# Nanobody design against an Isosphaeraceae carboxypeptidase regulatory-like domain-containing protein

Target sequence: MKLDVILFSVVGLFAFGCGDETSGPAIYPISGKVLVDGRPAAKAQVSFHALNGPGGETLQPIAIAEADGSFRPSTRFSHDGAPAGNYVVTVVWPKVNLDHGEEVAGPDLLRGKYSDPARSGLTATIKEGENTLPPFQLKTSR

Starting nanobody, numbered sequentially along the chain: QVQLVETGGGLVQPGGSLRLSCTASGFSISDYAMTWYRQAPGKQRELVAVIGSSGDRTNYTDSVRGRFTISRDNTKNMVYLQMNSLKPEDTAVYYCNVYGFNSWGQGTQVTVSS

All structures and outcomes here are computed rather than measured, with each effect drawn from comparing how well the predicted interfaces score.

## Step 1: Thr58 to Asn and Phe101 to Thr

Replacing binder Thr58 with Asn and Phe101 with Thr is computed to be highly unfavorable. In CDR3, Phe101 lies against target Lys43, Pro94, Val96, Glu103, Val104 and Ala105, a largely nonpolar strand surface that a small, polar threonine probably cannot cover. Binder Thr58, in CDR2, makes a backbone hydrogen bond with the target's own Thr58. The variant has no reliable pose, and the starting sequence remains the working design.

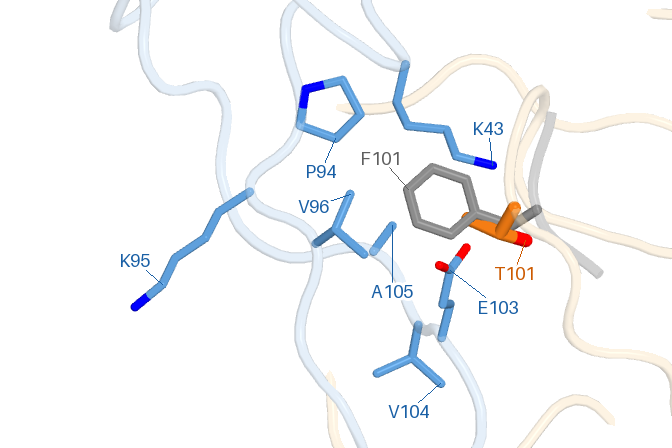
Phe101 to Thr, with the old side chain gray, the new one orange and target residues, including Pro94, Val96 and Val104, blue. Throughout, dashed lines are the polar contacts of just the one model drawn; the description keeps to bonds found in a majority of the models.

## Step 2: Arg57 to Ile and Phe101 to Asn

With Ile replacing binder Arg57 and Asn replacing Phe101, predicted affinity falls sharply. Arg57 in CDR2 rests on target Thr58 and Gln60 and hydrogen-bonds to the Leu59 backbone, which an isoleucine side chain cannot do. Asparagine again puts a small polar group in place of the Phe101 ring. No dependable complex emerges to separate these effects, and both are dropped.

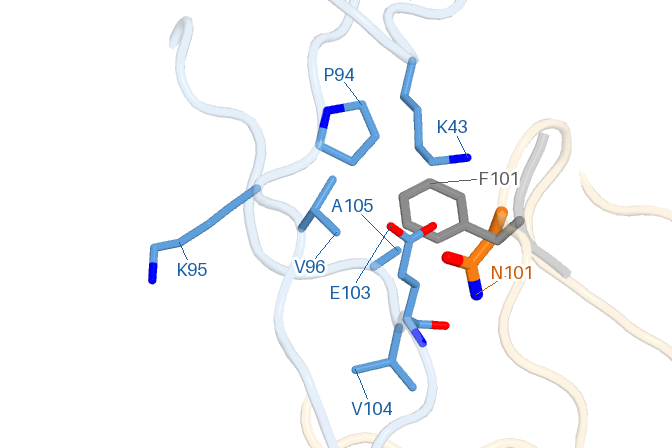
Phe101 to Asn, overlaid on the earlier pose, near target Pro94, Val96 and Val104.

## Step 3: Ala33 to Pro and Asp56 to Glu

Changing binder Ala33 to Pro and Asp56 to Glu gives a variant far inferior by the score. Both original residues hydrogen-bond through their backbones, Ala33 in CDR1 to target Gln45 and Asp56 in CDR2 to target Thr58. Proline lacks an amide hydrogen and constrains the chain, so it may disturb CDR1, while glutamate only lengthens an acid. The new pose is uncertain, and neither replacement is kept.

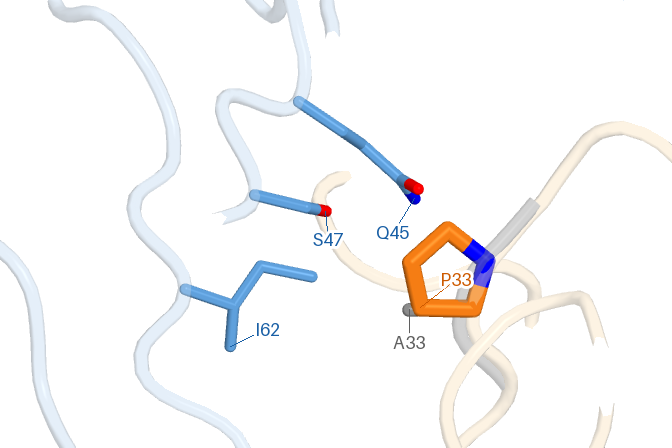
Ala33 to Pro, overlaid on the earlier pose, beside target Gln45, Ser47 and Ile62.

## Step 4: Arg57 to Thr and Val98 to Trp

Computed binding goes down steeply when binder Arg57 becomes Thr and Val98 becomes Trp. Val98 in CDR3 sits against target Ala105, where a bulky indole may not fit. Threonine might also give up arginine's contacts with the target loop from Thr58 to Gln60. Without a trustworthy pose these remain guesses, and the working design stands.

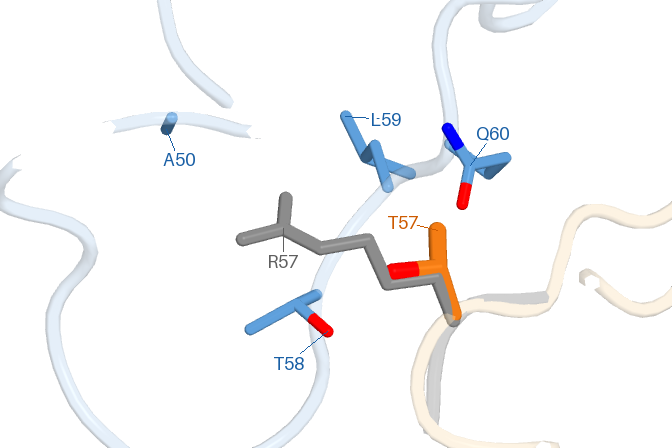
Arg57 to Thr, overlaid on the earlier pose, with target Thr58, Leu59 and Gln60.

## Step 5: Asn59 to Tyr and Gly100 to Trp

The pairing of binder Asn59 to Tyr with Gly100 to Trp is computed to be strongly unfavorable. Asn59 in CDR2 hydrogen-bonds to the backbones of target Gln60 and Thr75, and the Gly100 backbone in CDR3 bonds to target Lys43. Large rings could crowd either close approach, particularly where glycine has no side chain. The variant cannot be placed with confidence and is discarded.

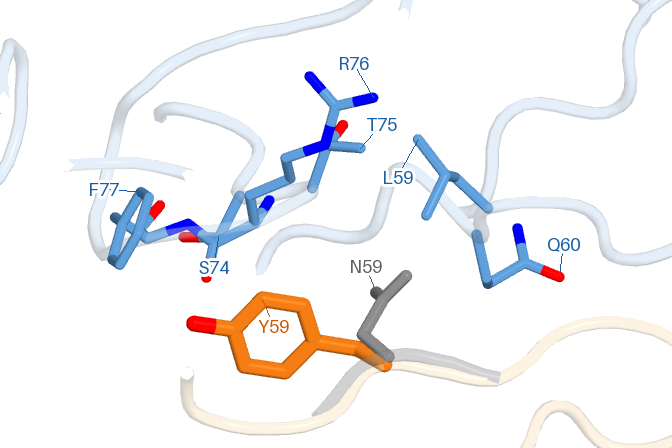
Asn59 to Tyr, overlaid on the earlier pose, near target Gln60, Thr75 and Arg76.

## Step 6: Asp31 to Asn and Tyr32 to Trp

Predicted affinity falls a long way after binder Asp31 changes to Asn and Tyr32 to Trp, both in CDR1. Neutralizing Asp31 should ease repulsion from nearby target Asp108. Tyr32, however, fits against target Gln45, Val92 and Pro94 and hydrogen-bonds to the Gly106 and Asp108 backbones, and tryptophan may be too broad for that site. No reliable pose confirms this, and both replacements are left behind.

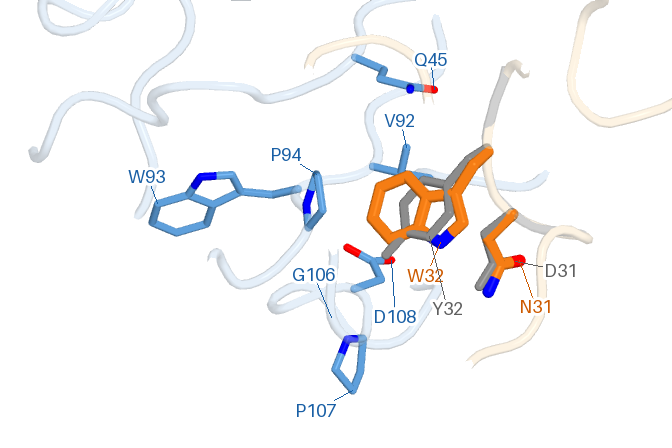
Tyr32 to Trp and Asp31 to Asn, overlaid on the earlier pose, with target Val92, Pro94 and Asp108.

## Step 7: Ala33 to Leu and Gly52 to Ala

With Leu at binder position 33 and Ala at 52, the variant is inferior by the score. Gly52 in CDR2 only grazes target Gln60, whereas the Ala33 backbone bonds to target Gln45. Leucine may be too bulky for such a close approach, though the variant's placement is too uncertain to tell. The working design is unchanged.

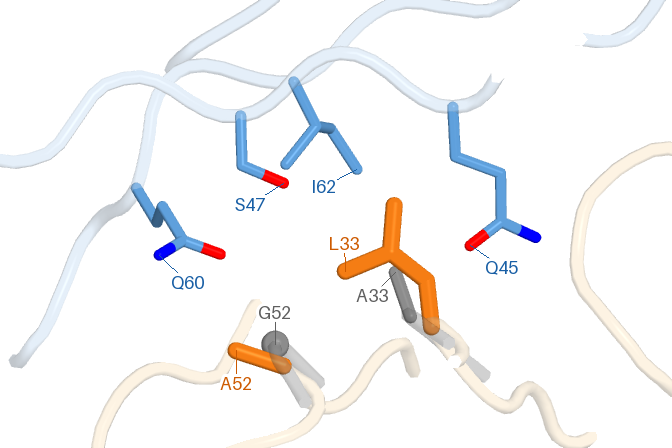
Ala33 to Leu and Gly52 to Ala, with target Gln45, Gln60 and Ile62.

## Step 8: Phe101 to Trp and Ser103 to Asp

Swapping binder Phe101 for Trp and Ser103 for Asp sends computed binding far down. Tryptophan stays aromatic but may outgrow the phenylalanine site. Ser103 in CDR3 touches target Glu102 and Glu103 and hydrogen-bonds to the latter's backbone, so aspartate would bring negative charge up to acidic neighbors. The model finds no convincing pose, and the pair is dropped.

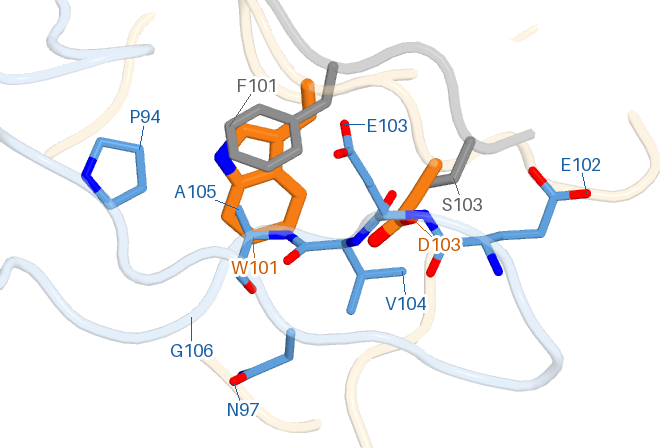
Phe101 to Trp and Ser103 to Asp, overlaid on the earlier pose, near target Pro94, Glu102 and Glu103.

## Step 9: Ser53 to Ala and Arg57 to Tyr

Predicted affinity rises when binder Ser53 becomes Ala and Arg57 becomes Tyr. Position 53 in CDR2 has no consistent target contact before or after. Tyr57 keeps the contact with target Gln60, trades arginine's contacts with Thr58 and Leu59 for one with Ile62, and hydrogen-bonds to the Thr75 backbone. A ring with a polar tip plausibly suits this mixed surface.

The pose also shifts, bringing binder Phe27 in CDR1 against target Gly106, so the gain cannot be assigned to tyrosine alone. Both replacements enter the working design.

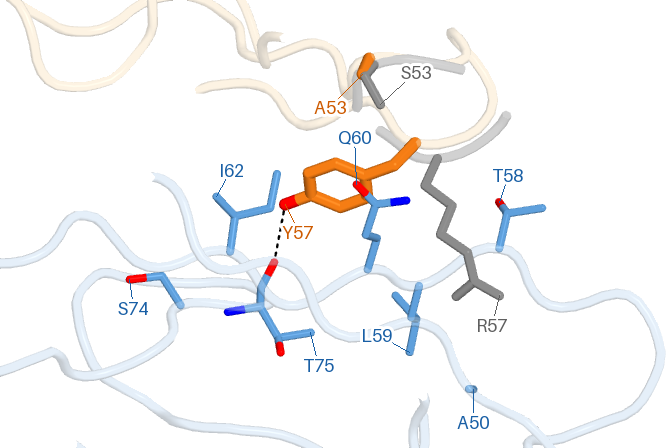
Arg57 to Tyr and Ser53 to Ala, with target Gln60, Ile62 and Thr75.

## Step 10: Tyr32 to Phe and Gly52 to Asn

Replacing binder Tyr32 with Phe and Gly52 with Asn yields a design that is superior by the score. Phe32 loses tyrosine's hydrogen bonds to the target Gly106 and Asp108 backbones, but stays on Val92 and Pro94 and now also presses against Gln45 and Asp108. This suggests that the ring matters more than the hydroxyl.

Asn52 lies against target Gln60 and hydrogen-bonds to it, where glycine hardly reached. The binder also resettles so that its Asp31 no longer sits close to target Asp108. Any of these changes could contribute, and both replacements are carried forward.

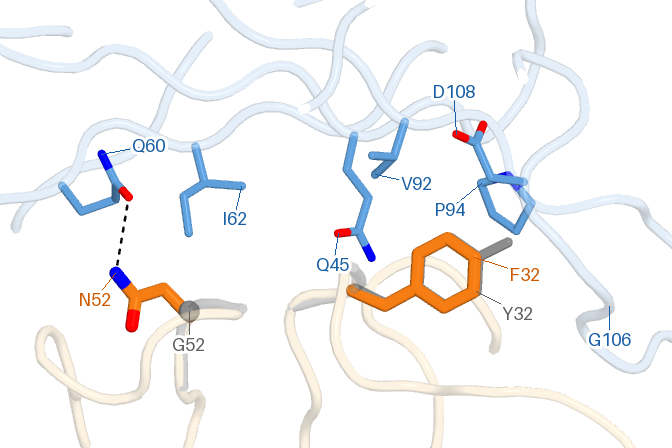
Tyr32 to Phe and Gly52 to Asn, with target Gln45, Gln60, Val92 and Pro94.

## Step 11: Asp31 to Pro and Ala33 to Asp

Together, binder Asp31 to Pro and Ala33 to Asp are computed to be very unfavorable. Position 31 only brushes target Val92 in either form, and Asp33 retains the backbone bond to target Gln45. The pose moves, however, and binder Tyr57 leaves target Ile62. A stiffer CDR1 or a larger, charged residue at 33 could be responsible, but the contacts explain little of so large a loss. Neither is kept.

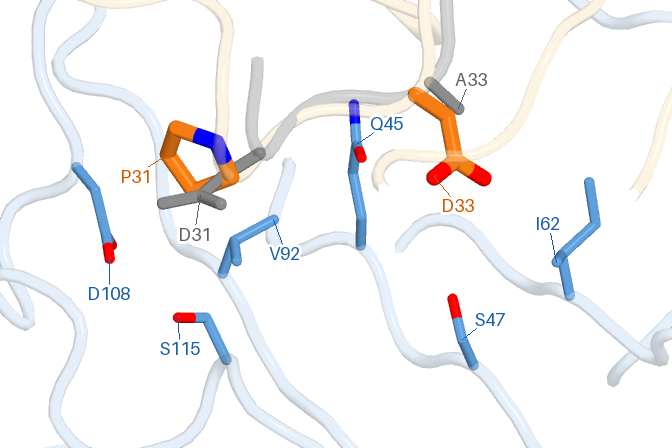
Asp31 to Pro and Ala33 to Asp, near target Gln45, Ile62 and Val92.

## Step 12: Phe27 to Asn and Asp56 to Leu

Computed binding holds about level with binder Phe27 changed to Asn and Asp56 to Leu. Phe27 covers target Ala105, Gly106 and Pro107, while Asn27 reaches only Pro107. Position 56 stays marginal, and binder Tyr57 loses contact with target Leu59. New framework contacts may compensate: binder Gln1 hydrogen-bonds to target Asp99 and touches Val104, and binder Val2 forms a backbone bond with target Ala105. The working design stays as it is.

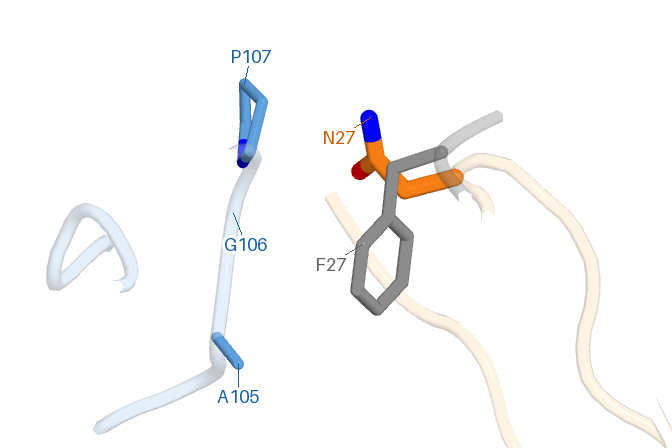
Phe27 to Asn beside target Ala105, Gly106 and Pro107.

## Step 13: Phe27 to Tyr and Phe101 to Glu

Introducing Tyr at binder position 27 and Glu at 101 makes predicted affinity fall drastically. Tyrosine merely adds a hydroxyl to the ring lying on target Ala105 to Pro107. Glutamate is the likelier cause, since it would put a charge on the nonpolar patch around target Pro94 and Val96, near Glu103. No credible pose results, and both are rejected.

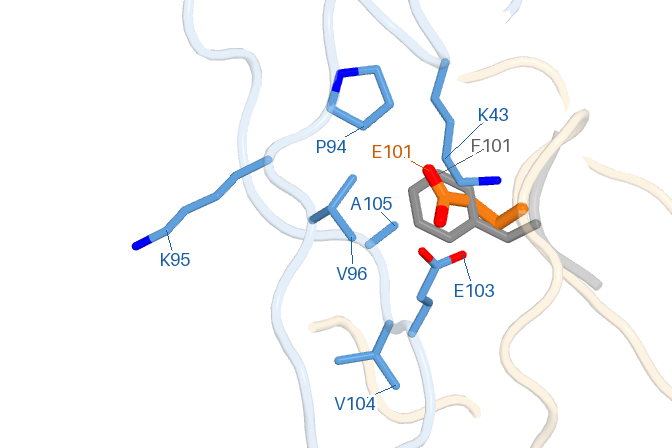
Phe101 to Glu, overlaid on the earlier pose, among target Lys43, Pro94, Val96 and Glu103.

## Step 14: Ala33 to Thr and Phe101 to Tyr

The variant carrying binder Ala33 to Thr and Phe101 to Tyr is greatly inferior by the score. Threonine adds a branch where the backbone meets target Gln45, and tyrosine adds a hydroxyl to the ring on target Pro94, Val96 and Val104. Such modest additions suggest that at least one site fits tightly, although the pose is unresolved. The working design keeps Ala33 and Phe101.

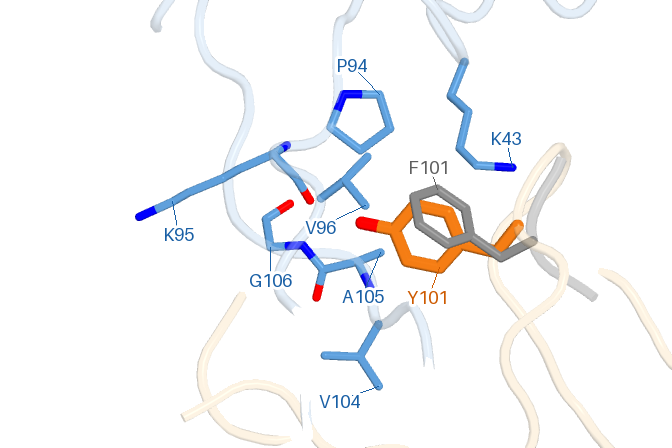
Phe101 to Tyr, overlaid on the earlier pose, with target Pro94, Val96 and Val104.

## Step 15: Phe32 to Leu and Ser103 to Tyr

Computed binding goes down heavily once binder Phe32 becomes Leu and Ser103 becomes Tyr. Leu32 still meets target Gln45, Val92 and Pro94, but not Asp108. Tyr103 engages much more than the now marginal serine, touching target Asp99, Glu102 and Val104 and hydrogen-bonding to Asp99 and the Glu103 backbone.

Meanwhile the pose shifts, taking binder Phe27 off target Gly106 and Pro107, and binder Tyr57 off target Leu59. The added contacts apparently fail to offset these losses, and the pair is dropped.

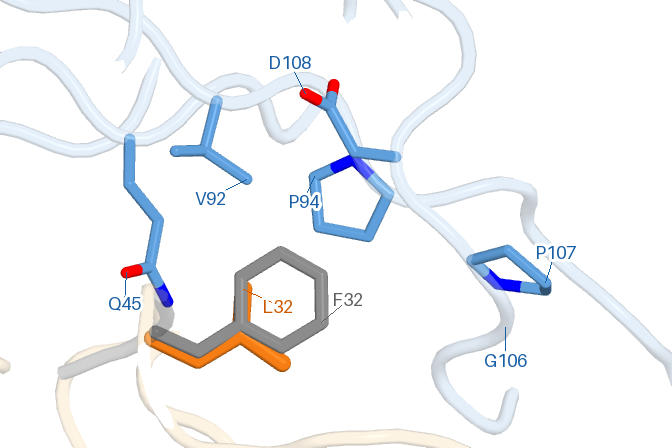
Phe32 to Leu with target Gln45, Val92, Pro94 and Asp108.

## Step 16: Phe27 to Asn and Tyr57 to Asp

Binder Phe27 to Asn combined with Tyr57 to Asp is computed to be roughly neutral. Asp57 loses target Ile62 and the Thr75 backbone bond, but stays against Leu59 and Gln60 and bonds to the Gln60 backbone. Asn27 again touches only target Pro107, and in the shifted pose binder Gln1 and Val2 make the same contacts as in step 12. A ring at 57 therefore seems dispensable in this setting. Neither replacement is adopted.

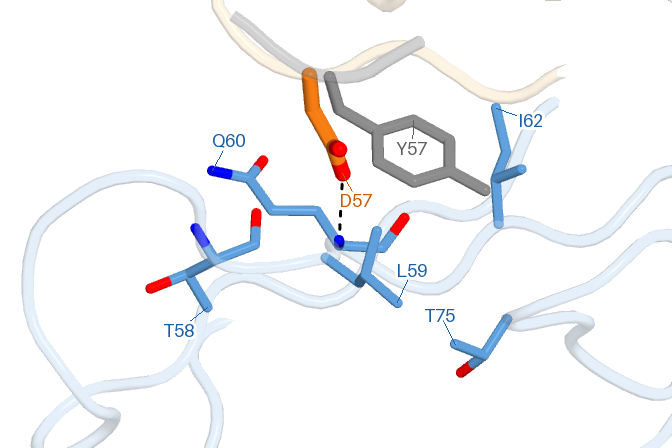
Tyr57 to Asp near target Leu59, Gln60, Ile62 and Thr75.

## Step 17: Phe32 to Leu and Val98 to Leu

With leucine replacing both binder Phe32 and Val98, predicted affinity falls severely. Leu32 removes the flat ring from target Val92 and Pro94, and Leu98 may crowd target Ala105. Both Leu32 variants fare badly, which hints at a need for the ring, but this one has no dependable pose to inspect. The working design is retained.

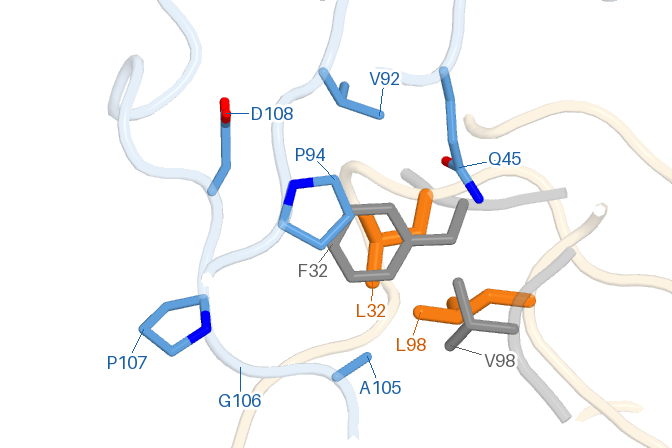
Phe32 to Leu and Val98 to Leu, with target Val92, Pro94 and Ala105.

## The final design

The best design overall comes from step 10 and carries Tyr32 to Phe, Gly52 to Asn, Ser53 to Ala and Arg57 to Tyr. It is far superior to the start by the score, and its interface is predicted with confidence.

Final sequence: QVQLVETGGGLVQPGGSLRLSCTASGFSISDFAMTWYRQAPGKQRELVAVINASGDYTNYTDSVRGRFTISRDNTKNMVYLQMNSLKPEDTAVYYCNVYGFNSWGQGTQVTVSS

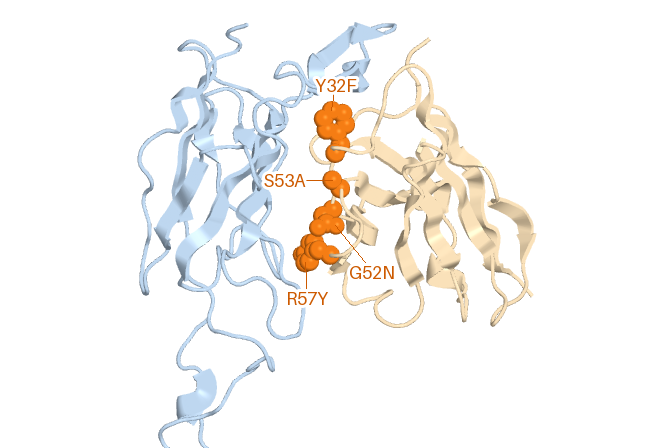
The final complex, with the target pale blue, the binder pale orange and side chains that differ from the start as orange spheres.

## What the predictions favor

The predictions favor phenylalanine at binder position 101, on the target patch around Pro94, Val96 and Val104, and at 32, on Val92 and Pro94. Binder Tyr99, never varied, covers target Ile62 and Ile64. The backbones of binder Ala33 and Tyr99 bond to target Gln45, and that of Gly100 to target Lys43. Small residues appear preferable at 33, 98 and 100.

In CDR2, the favored design offers hydrogen-bonding side chains to the target's loops: Asn52 to Gln60, Tyr57 to the Thr75 backbone and Asn59 to the Arg76 backbone. Binder positions 27, 56 and 57 show some tolerance.

The predictions argue against replacing Phe101, even with another aromatic, and against enlarging Ala33, Val98 or Gly100 or putting leucine or tryptophan at 32. Added negative charge near target Glu102 and Glu103 also looks risky. Because every replacement is tested in a pair, each single-position preference remains an inference.